Biochemist: The target is a PilZ domain-containing protein: MQTTARQYEEKRNFIRMNVDTGITFTKMGGQERHEARCRNLSGAGMLLETKKKLSAGERLRVNIPSDGPNFSPLNATVEVIRVDAIPDLHKFIVGVVIRQIEN

The starting antibody Fv, numbered sequentially along each chain, is: VH: EVQLVESGGGLVQPGGSLRLSCAASGFTISKYDMNWVRQAPGKGLEWVGQIDSIVLEGTTHYAESVKGRFTISRDDSKNSLYLQMNSLKTEDTAVYYCARLNTGPYGAKSYWGQGTTVTVSS VL: DIVMTQTPLSLSVTPGQPASISCKSSQSLQILDGINFLNWVLQKPGQSPQRLIYEASNRDSGVPDRFSGSGSGTDFTLKISRVEAEDVGVYYCMQSYSLLTFGQGTKLEIK

Modelled complex:
Amino acid sequence: MQTTARQYEEKRNFIRMNVDTGITFTKMGGQERHEARCRNLSGAGMLLETKKKLSAGERLRVNIPSDGPNFSPLNATVEVIRVDAIPDLHKFIVGVVIRQIEN
Amino acid sequence: EVQLVESGGGLVQPGGSLRLSCAASGFTISKYDMNWVRQAPGKGLEWVGQIDSIVLEGTTHYAESVKGRFTISRDDSKNSLYLQMNSLKTEDTAVYYCARLNTGPYGAKSYWGQGTTVTVSS
Amino acid sequence: DIVMTQTPLSLSVTPGQPASISCKSSQSLQILDGINFLNWVLQKPGQSPQRLIYEASNRDSGVPDRFSGSGSGTDFTLKISRVEAEDVGVYYCMQSYSLLTFGQGTKLEIK
């Protein structure tokens, strides 16, 4: 669900930042940091690749680090909507939706 | 500018060994999945193997045709990728490319080296 | 392993005419709506391969707009609206859903 023009503009900024670098996340209510690579940003969602097992319905705090001096790091709360395990690779492709962007 | 330069190819007898190198410049090699792809004379492209980015713990993966004989490694201090090839067969004769084959977000590019030729012949 | 099947394997086209290449995968390459891990790669004579299309329909930077990709799931198509002499080479589809697999290649020639 999209709620503001600001979310649309921040989505454009995510796309322009290009996620060649790793991102970090924590599960809601947890303190342990995990790493992921963002493979795609489309609509108000992200496609993450990670070694950490996640389940649909989980909420995560995601930190996308600055990709250069002209960009601020972004923090967002996302919700896992789909998890695809890649069996022989011990990794997961995780579709998430952005629920809230934090300033 | 991103560049990938393969080296180490040559003529080797069946059963022999050879180590290919791929020097990367213009990007940090450990941040990306890196691949070896080969092409036998007159044939199509064949994926050989992949080393995952460091974010995914650098896990290596191999085509069944080379599993157990080839080993991919990375040296982050030299920004370089390697392919150690053991127990070579005539079927391994090919041009070997190293490649950064991104399938990620809009604007990400893929890059291929110029290739290095391996000939396995008695 | 995901098997990629291309048709045709060879194409001979009069300059200025369209060309179409089909690629089928043995399983779906789609994860999210509109996101398909299917790529098109061109190898021109005497050159290293180069990617043309990623995510089924997105052109890489510098790729002419006469190239277009379409399809989803298991069925994908590359179209060239008007073939030019510089388009000769071998075209491969490549899945990147789980590791990488190439199709057999389609050789494009000018007649």

Structural biologist: Every structure and every effect on binding discussed here is computed, not measured.

Biochemist: Heavy-chain G104, in CDR-H3, only grazes target R39. Is binding lost with G104→E?

Structural biologist: No, it's predicted to be preserved. The glutamate merely brushes target V19 and R39, which probably adds little, and heavy-chain H61 loses contact with target L89. The starting design remains the baseline.

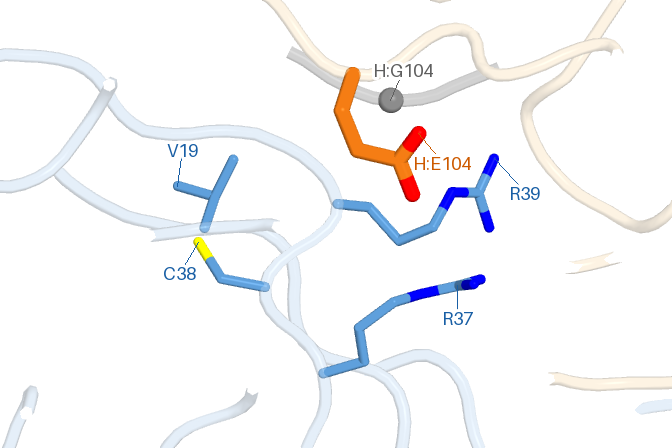
Heavy-chain G104→E near target V19, R37 and R39, with the old side chain gray, the new one orange and target residues blue. Only one of the repeated predictions is pictured each time, with dashes for its possible hydrogen bonds; the description keeps to bonds found in a majority of the models.

Biochemist: If a variant combined heavy-chain D33→Y and P105→L with light-chain L32→G, would it lose grip?

Structural biologist: Heavy-chain D33 forms a salt bridge with target R37, P105 rests against target V19 and N40, and light-chain L32 skims target L47, I81 and G95. Yes, its predicted grip loosens sharply. No reliable pose emerges, and this trial cannot apportion the blame.

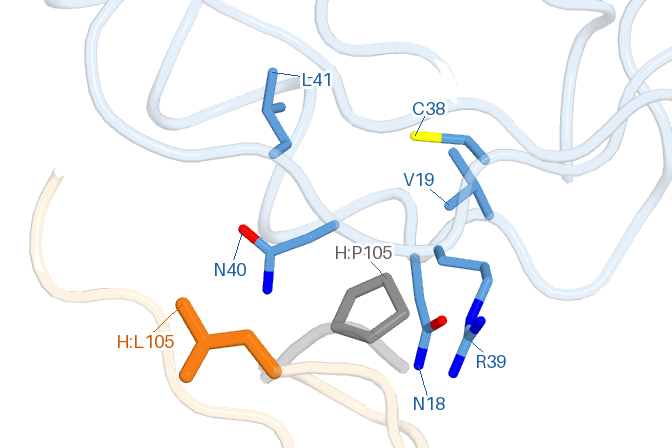
Heavy-chain P105→L, overlaid on the earlier pose beside target V19 and N40.

Biochemist: Heavy-chain L56 lies against target E49 and T50, while light-chain I35 touches target N40 and light-chain E55 hydrogen-bonds to it. How do L56→V, I35→K and E55→R together affect affinity?

Structural biologist: Predicted affinity decreases greatly, and the binder's placement becomes uncertain. Two new positive charges may be unwelcome around target R39, though the shorter valine could also matter.

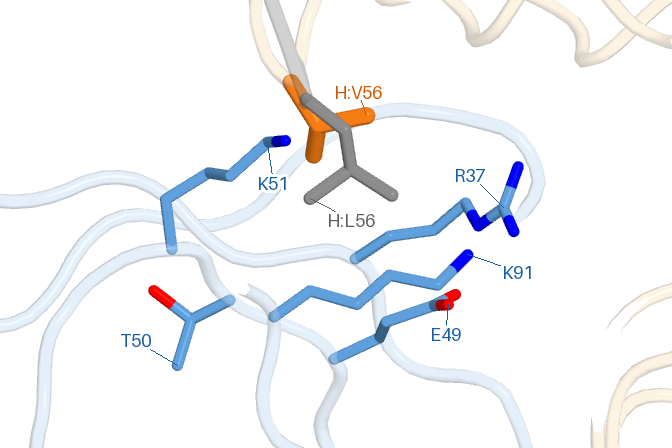
Heavy-chain L56→V, superimposed on the earlier pose near target E49, T50 and K51.

Biochemist: Would a variant with heavy-chain L56→T, G107→N and A108→G bind less well than the baseline?

Structural biologist: Only L56, in CDR-H2, has steady partners, target E49 and T50. Yes, it is expected to bind far less well. Without a dependable pose, I can only suggest lost leucine packing, or a change in CDR-H3 shape from moving its glycine.

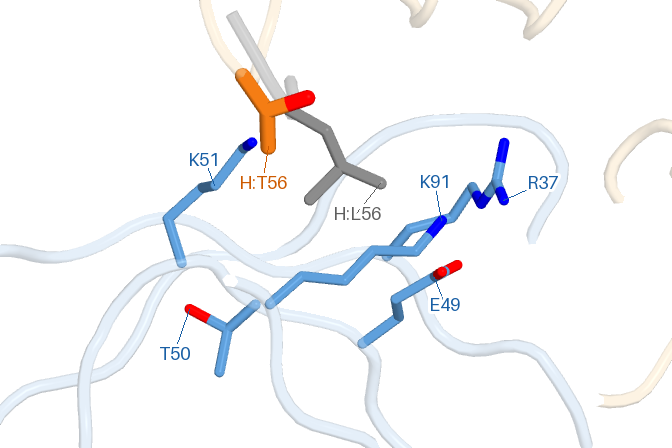
Heavy-chain L56→T, placed on the earlier pose beside target R37, E49 and T50.

Biochemist: Heavy-chain T103 grazes target R39, and light-chain I31 and L99 touch target L47 and L89, respectively. Will T103→I, I31→L and L99→P let the binder engage more strongly?

Structural biologist: No, much less strongly in the prediction, with no trustworthy arrangement to inspect. Proline restricts the backbone and might distort CDR-L3, but its effect isn't isolated.

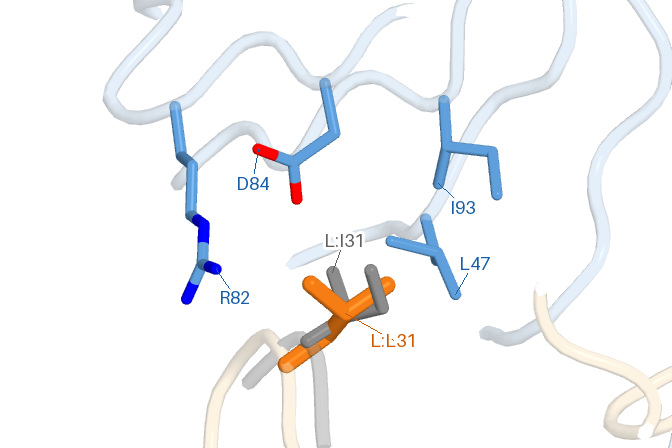
Light-chain I31→L with target L47, R82, D84 and I93.

Biochemist: Is binding lost with heavy-chain P105→L alone, replacing the proline against target V19 and N40?

Structural biologist: No, predicted binding is preserved, and the baseline stays. Leucine keeps both partners and adds target R16, C38 and L41, without evident benefit. That points toward heavy-chain D33→Y or light-chain L32→G as the trouble in the second trial.

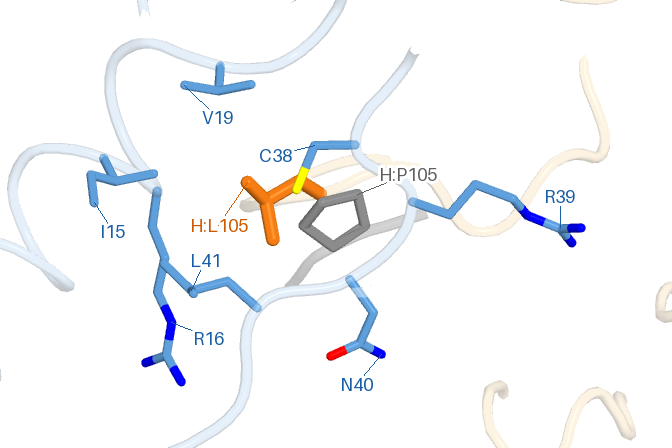
Heavy-chain P105→L among target R16, V19, C38, N40 and L41.

Biochemist: Would the binder lose grip with heavy-chain D52→M and L56→N plus light-chain I31→L?

Structural biologist: D52 just reaches target K91, L56 meets target E49 and T50, and I31 meets target L47. Yes, the modelled grip loosens drastically, leaving no convincing pose. Every replacement of heavy-chain L56 so far accompanies a large drop, though always alongside other substitutions.

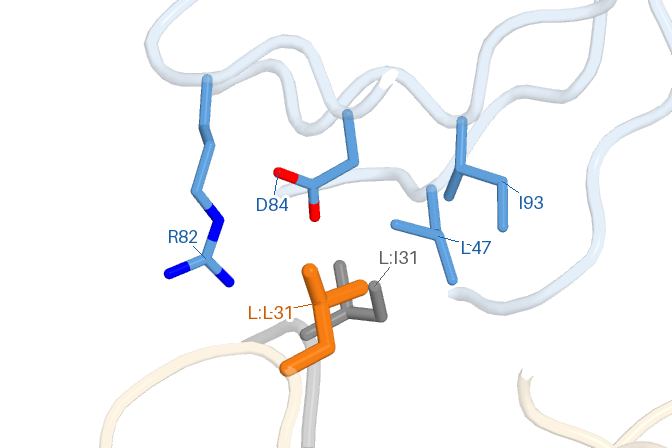
Light-chain I31→L, overlaid on the earlier pose near target L47 and I93.

Biochemist: Evaluate the effect on affinity of heavy-chain V55→R, P105→Q and A108→Q.

Structural biologist: V55 sits against target E35 and A36, P105 against target V19 and N40, and A108 has no steady partner. Computed affinity falls steeply. The new contacts are uncertain, but a long, positive arginine might crowd the valine's site or repel target R37.

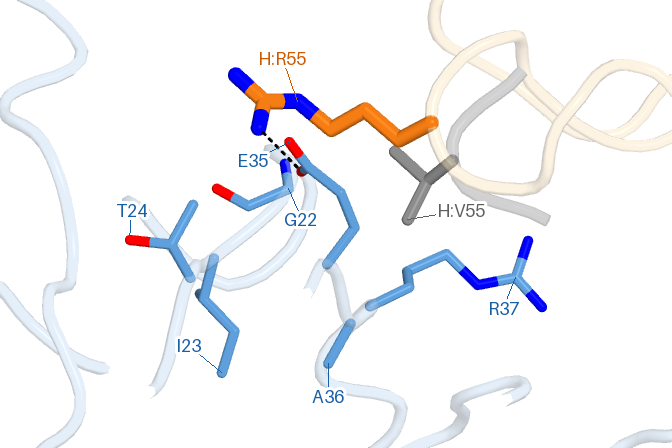
Heavy-chain V55→R beside target E35, A36 and R37.

Biochemist: Heavy-chain Q50, in CDR-H2, makes only glancing contact with target K91. Would Q50→W bind less well than the baseline?

Structural biologist: Yes, less well, according to the prediction. The complex has no well-defined geometry, so I can only infer that tryptophan is too bulky there.

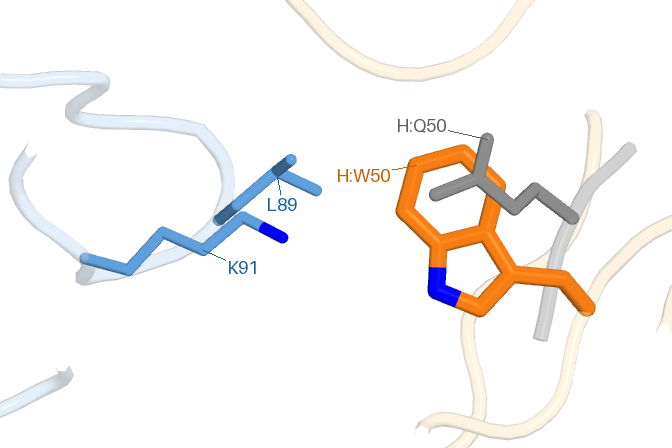
Heavy-chain Q50→W with target L89 and K91.

Biochemist: Heavy-chain D33, in CDR-H1, pairs with target R37 but also lies near the like-charged target E49. Will D33→Q let the binder engage more strongly?

Structural biologist: No, it is predicted to engage far less strongly, with no settled pose. Neutral glutamine cannot form the salt bridge, which apparently outweighs any repulsion from target E49. That also fits the trial containing heavy-chain D33→Y.

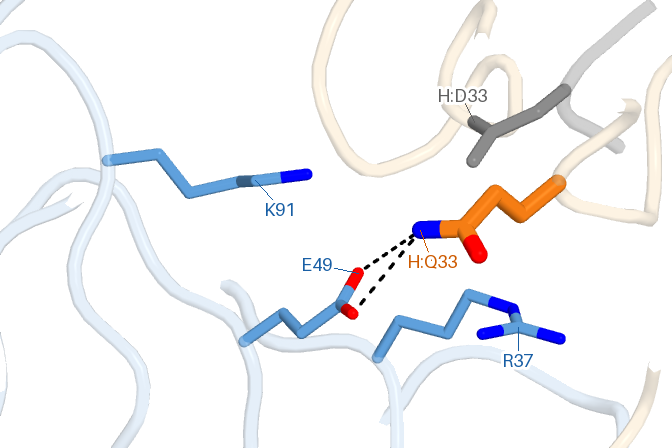
Heavy-chain D33→Q near target R37, E49 and K91.

Biochemist: Is binding lost with heavy-chain G104→F plus light-chain I31→Y and G34→D?

Structural biologist: G104 skims target R39, and in CDR-L1, I31 touches target L47 while G34 has no regular partner. No, predicted binding is gained, and this becomes the baseline. Heavy-chain F104 spreads across target R16, V19 and C38 through L41, light-chain Y31 meets target R82, and light-chain D34 makes no steady contact. Heavy-chain E57 also gains a salt bridge to target K51, while light-chain L99 leaves target L89. The aromatic rings plausibly bury more surface, but no single substitution can take the credit.

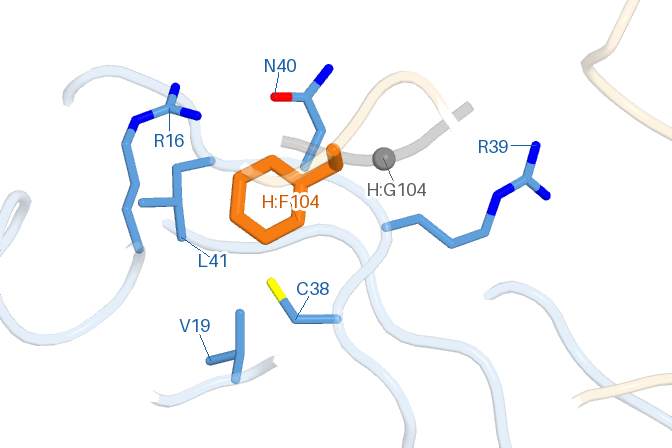
Heavy-chain G104→F among target R16, V19 and C38 through L41.

Biochemist: If that baseline took light-chain Y31→L, D33→K and S96→D, would it lose grip?

Structural biologist: Y31 leans on target R82, light-chain D33 has no steady contact, and S96 makes a backbone hydrogen bond to target R39. Yes, the predicted grip loosens, so none is kept. That hydrogen bond survives and light-chain L31 touches target L47, R82 and I93, but heavy-chain F104 trades target R16 and N40 for R37. Losing the tyrosine ring or bringing lysine near target R82 could be responsible.

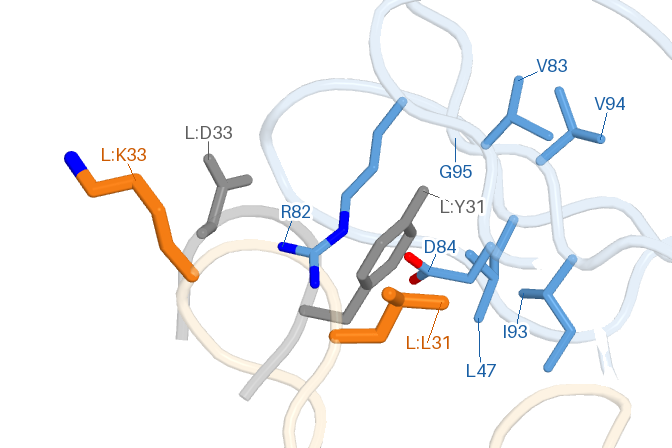
Light-chain Y31→L and D33→K near target L47, R82, D84 and I93.

Biochemist: Light-chain F37, in CDR-L1, rests on target L47. What does F37→Q do to affinity?

Structural biologist: Predicted affinity increases, and the substitution joins the baseline. Glutamine hydrogen-bonds to target R39 and the pose shifts. Heavy-chain S53 now hydrogen-bonds to target R37, light-chain Y31 reaches target I86, and heavy-chain D33 escapes target E49, although heavy-chain D52 loses a salt bridge to target K91. The gain may owe as much to this repositioning as to glutamine's own bond.

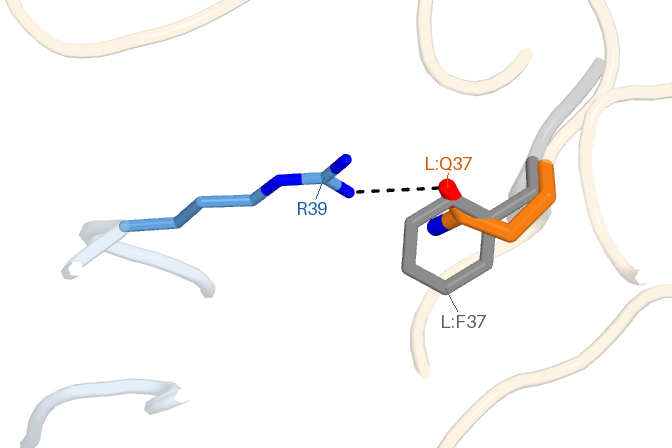
Light-chain F37→Q beside target R39, with the old binder overlaid on the new pose.

Biochemist: Light-chain L99, in CDR-L3, touches target L89 in this baseline. Would L99→I bind less well?

Structural biologist: No, it is expected to bind better, and it carries forward. Isoleucine contacts both D88 and L89 of the target, so branching nearer the backbone may suit that loop. Heavy-chain F104 and Y106 gain contacts with target R37 and R39, respectively. Light-chain Q37 loses its hydrogen bond to target R39, suggesting that bond is dispensable.

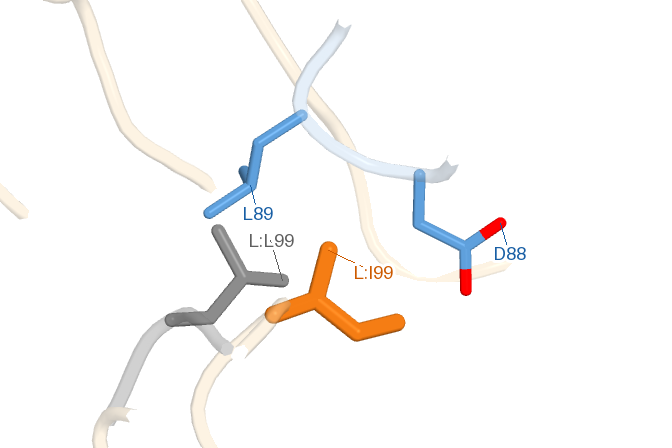
Light-chain L99→I with target D88 and L89.

Biochemist: With heavy-chain Y106 now lying against target R39, will Y106→E let the binder engage more strongly?

Structural biologist: No, about as strongly in the model, so tyrosine stays. Glutamate finds no steady partner despite having the opposite charge to arginine. Light-chain Q37 regains its hydrogen bond to target R39, perhaps offsetting the lost packing.

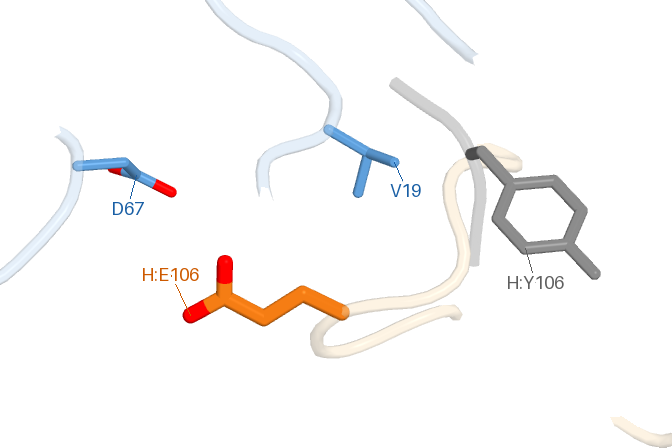
Heavy-chain Y106→E with target V19 and D67, the old binder superimposed on the new pose.

Biochemist: Is binding lost with heavy-chain S53→Q, E57→D and F104→W?

Structural biologist: S53 hydrogen-bonds to target R37, E57 touches target K51, and F104 covers target R37, C38, R39 and E49. No, predicted binding is preserved, and the baseline stands. Heavy-chain Q53 keeps the hydrogen bond and also presses against target R37, W104 retains only that arginine, and D57 approaches the like-charged target E35. Heavy-chain D33 loses its salt bridge, but the new contacts with target R37, including a backbone hydrogen bond from heavy-chain K31, may compensate.

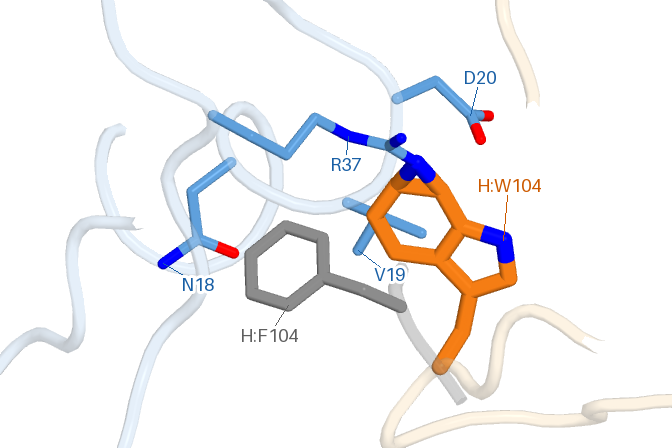
Heavy-chain F104→W near target V19, D20 and R37, with the old binder placed on the new pose.

Biochemist: Light-chain L100, in CDR-L3, makes no consistent target contact. Would an L100→P variant lose grip?

Structural biologist: No, its computed grip stays about the same, and leucine is retained. Proline has no steady target contact either, which probably explains the tolerance.

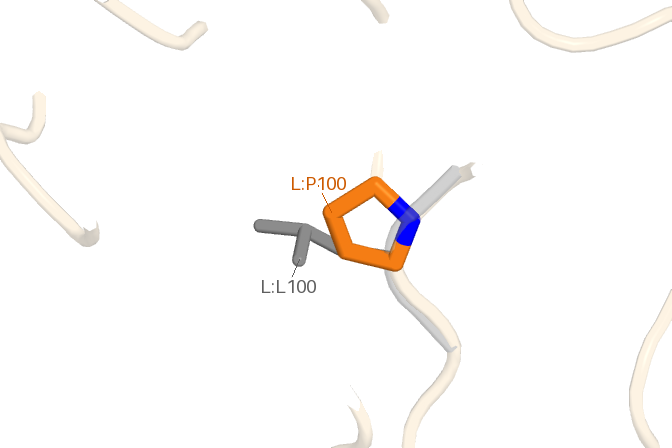
Light-chain L100→P, with no target residue near enough to draw.

Biochemist: Which design ranks best overall?

Structural biologist: The one carrying heavy-chain G104→F and light-chain I31→Y, G34→D, F37→Q and L99→I. It is predicted to bind far better than the start, with a confidently modelled interface: VH: EVQLVESGGGLVQPGGSLRLSCAASGFTISKYDMNWVRQAPGKGLEWVGQIDSIVLEGTTHYAESVKGRFTISRDDSKNSLYLQMNSLKTEDTAVYYCARLNTFPYGAKSYWGQGTTVTVSS VL: DIVMTQTPLSLSVTPGQPASISCKSSQSLQYLDDINQLNWVLQKPGQSPQRLIYEASNRDSGVPDRFSGSGSGTDFTLKISRVEAEDVGVYYCMQSYSILTFGQGTKLEIK

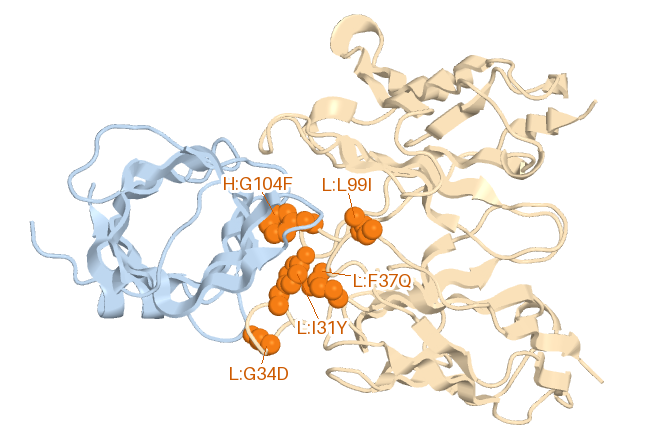
The whole final complex, with the target pale blue, the binder pale orange and side chains differing from the start as orange spheres.

Biochemist: What does this target want from a binder?

Structural biologist: The predictions favor surrounding its arginines with both acidic partners and packing surfaces. Target R37 takes a salt bridge from heavy-chain D33, a hydrogen bond from heavy-chain S53, and nonpolar contacts from heavy-chain V55, L56 and F104. Target R39 pairs with light-chain E55 and lies against the aromatic heavy-chain F104 and Y106, though that tyrosine is replaceable. Target R82 pairs with light-chain D33.

They also favor hydrophobic cover from the light chain: Y31 on target I86 and I93, L32 on target L47 and I93 through G95, and I99 on target D88 and L89. Single substitutions give the clearest support, favoring aspartate over glutamine at heavy-chain 33, glutamine over phenylalanine at light-chain 37, and isoleucine over leucine at light-chain 99.

The predictions argue against removing the charge at heavy-chain 33 or putting tryptophan at heavy-chain 50. More tentatively, because those substitutions come in groups, they disfavor replacing heavy-chain V55 or L56 and adding positive charge near the target's arginines. Extra contacts alone, as with leucine at heavy-chain 105, need not improve predicted binding.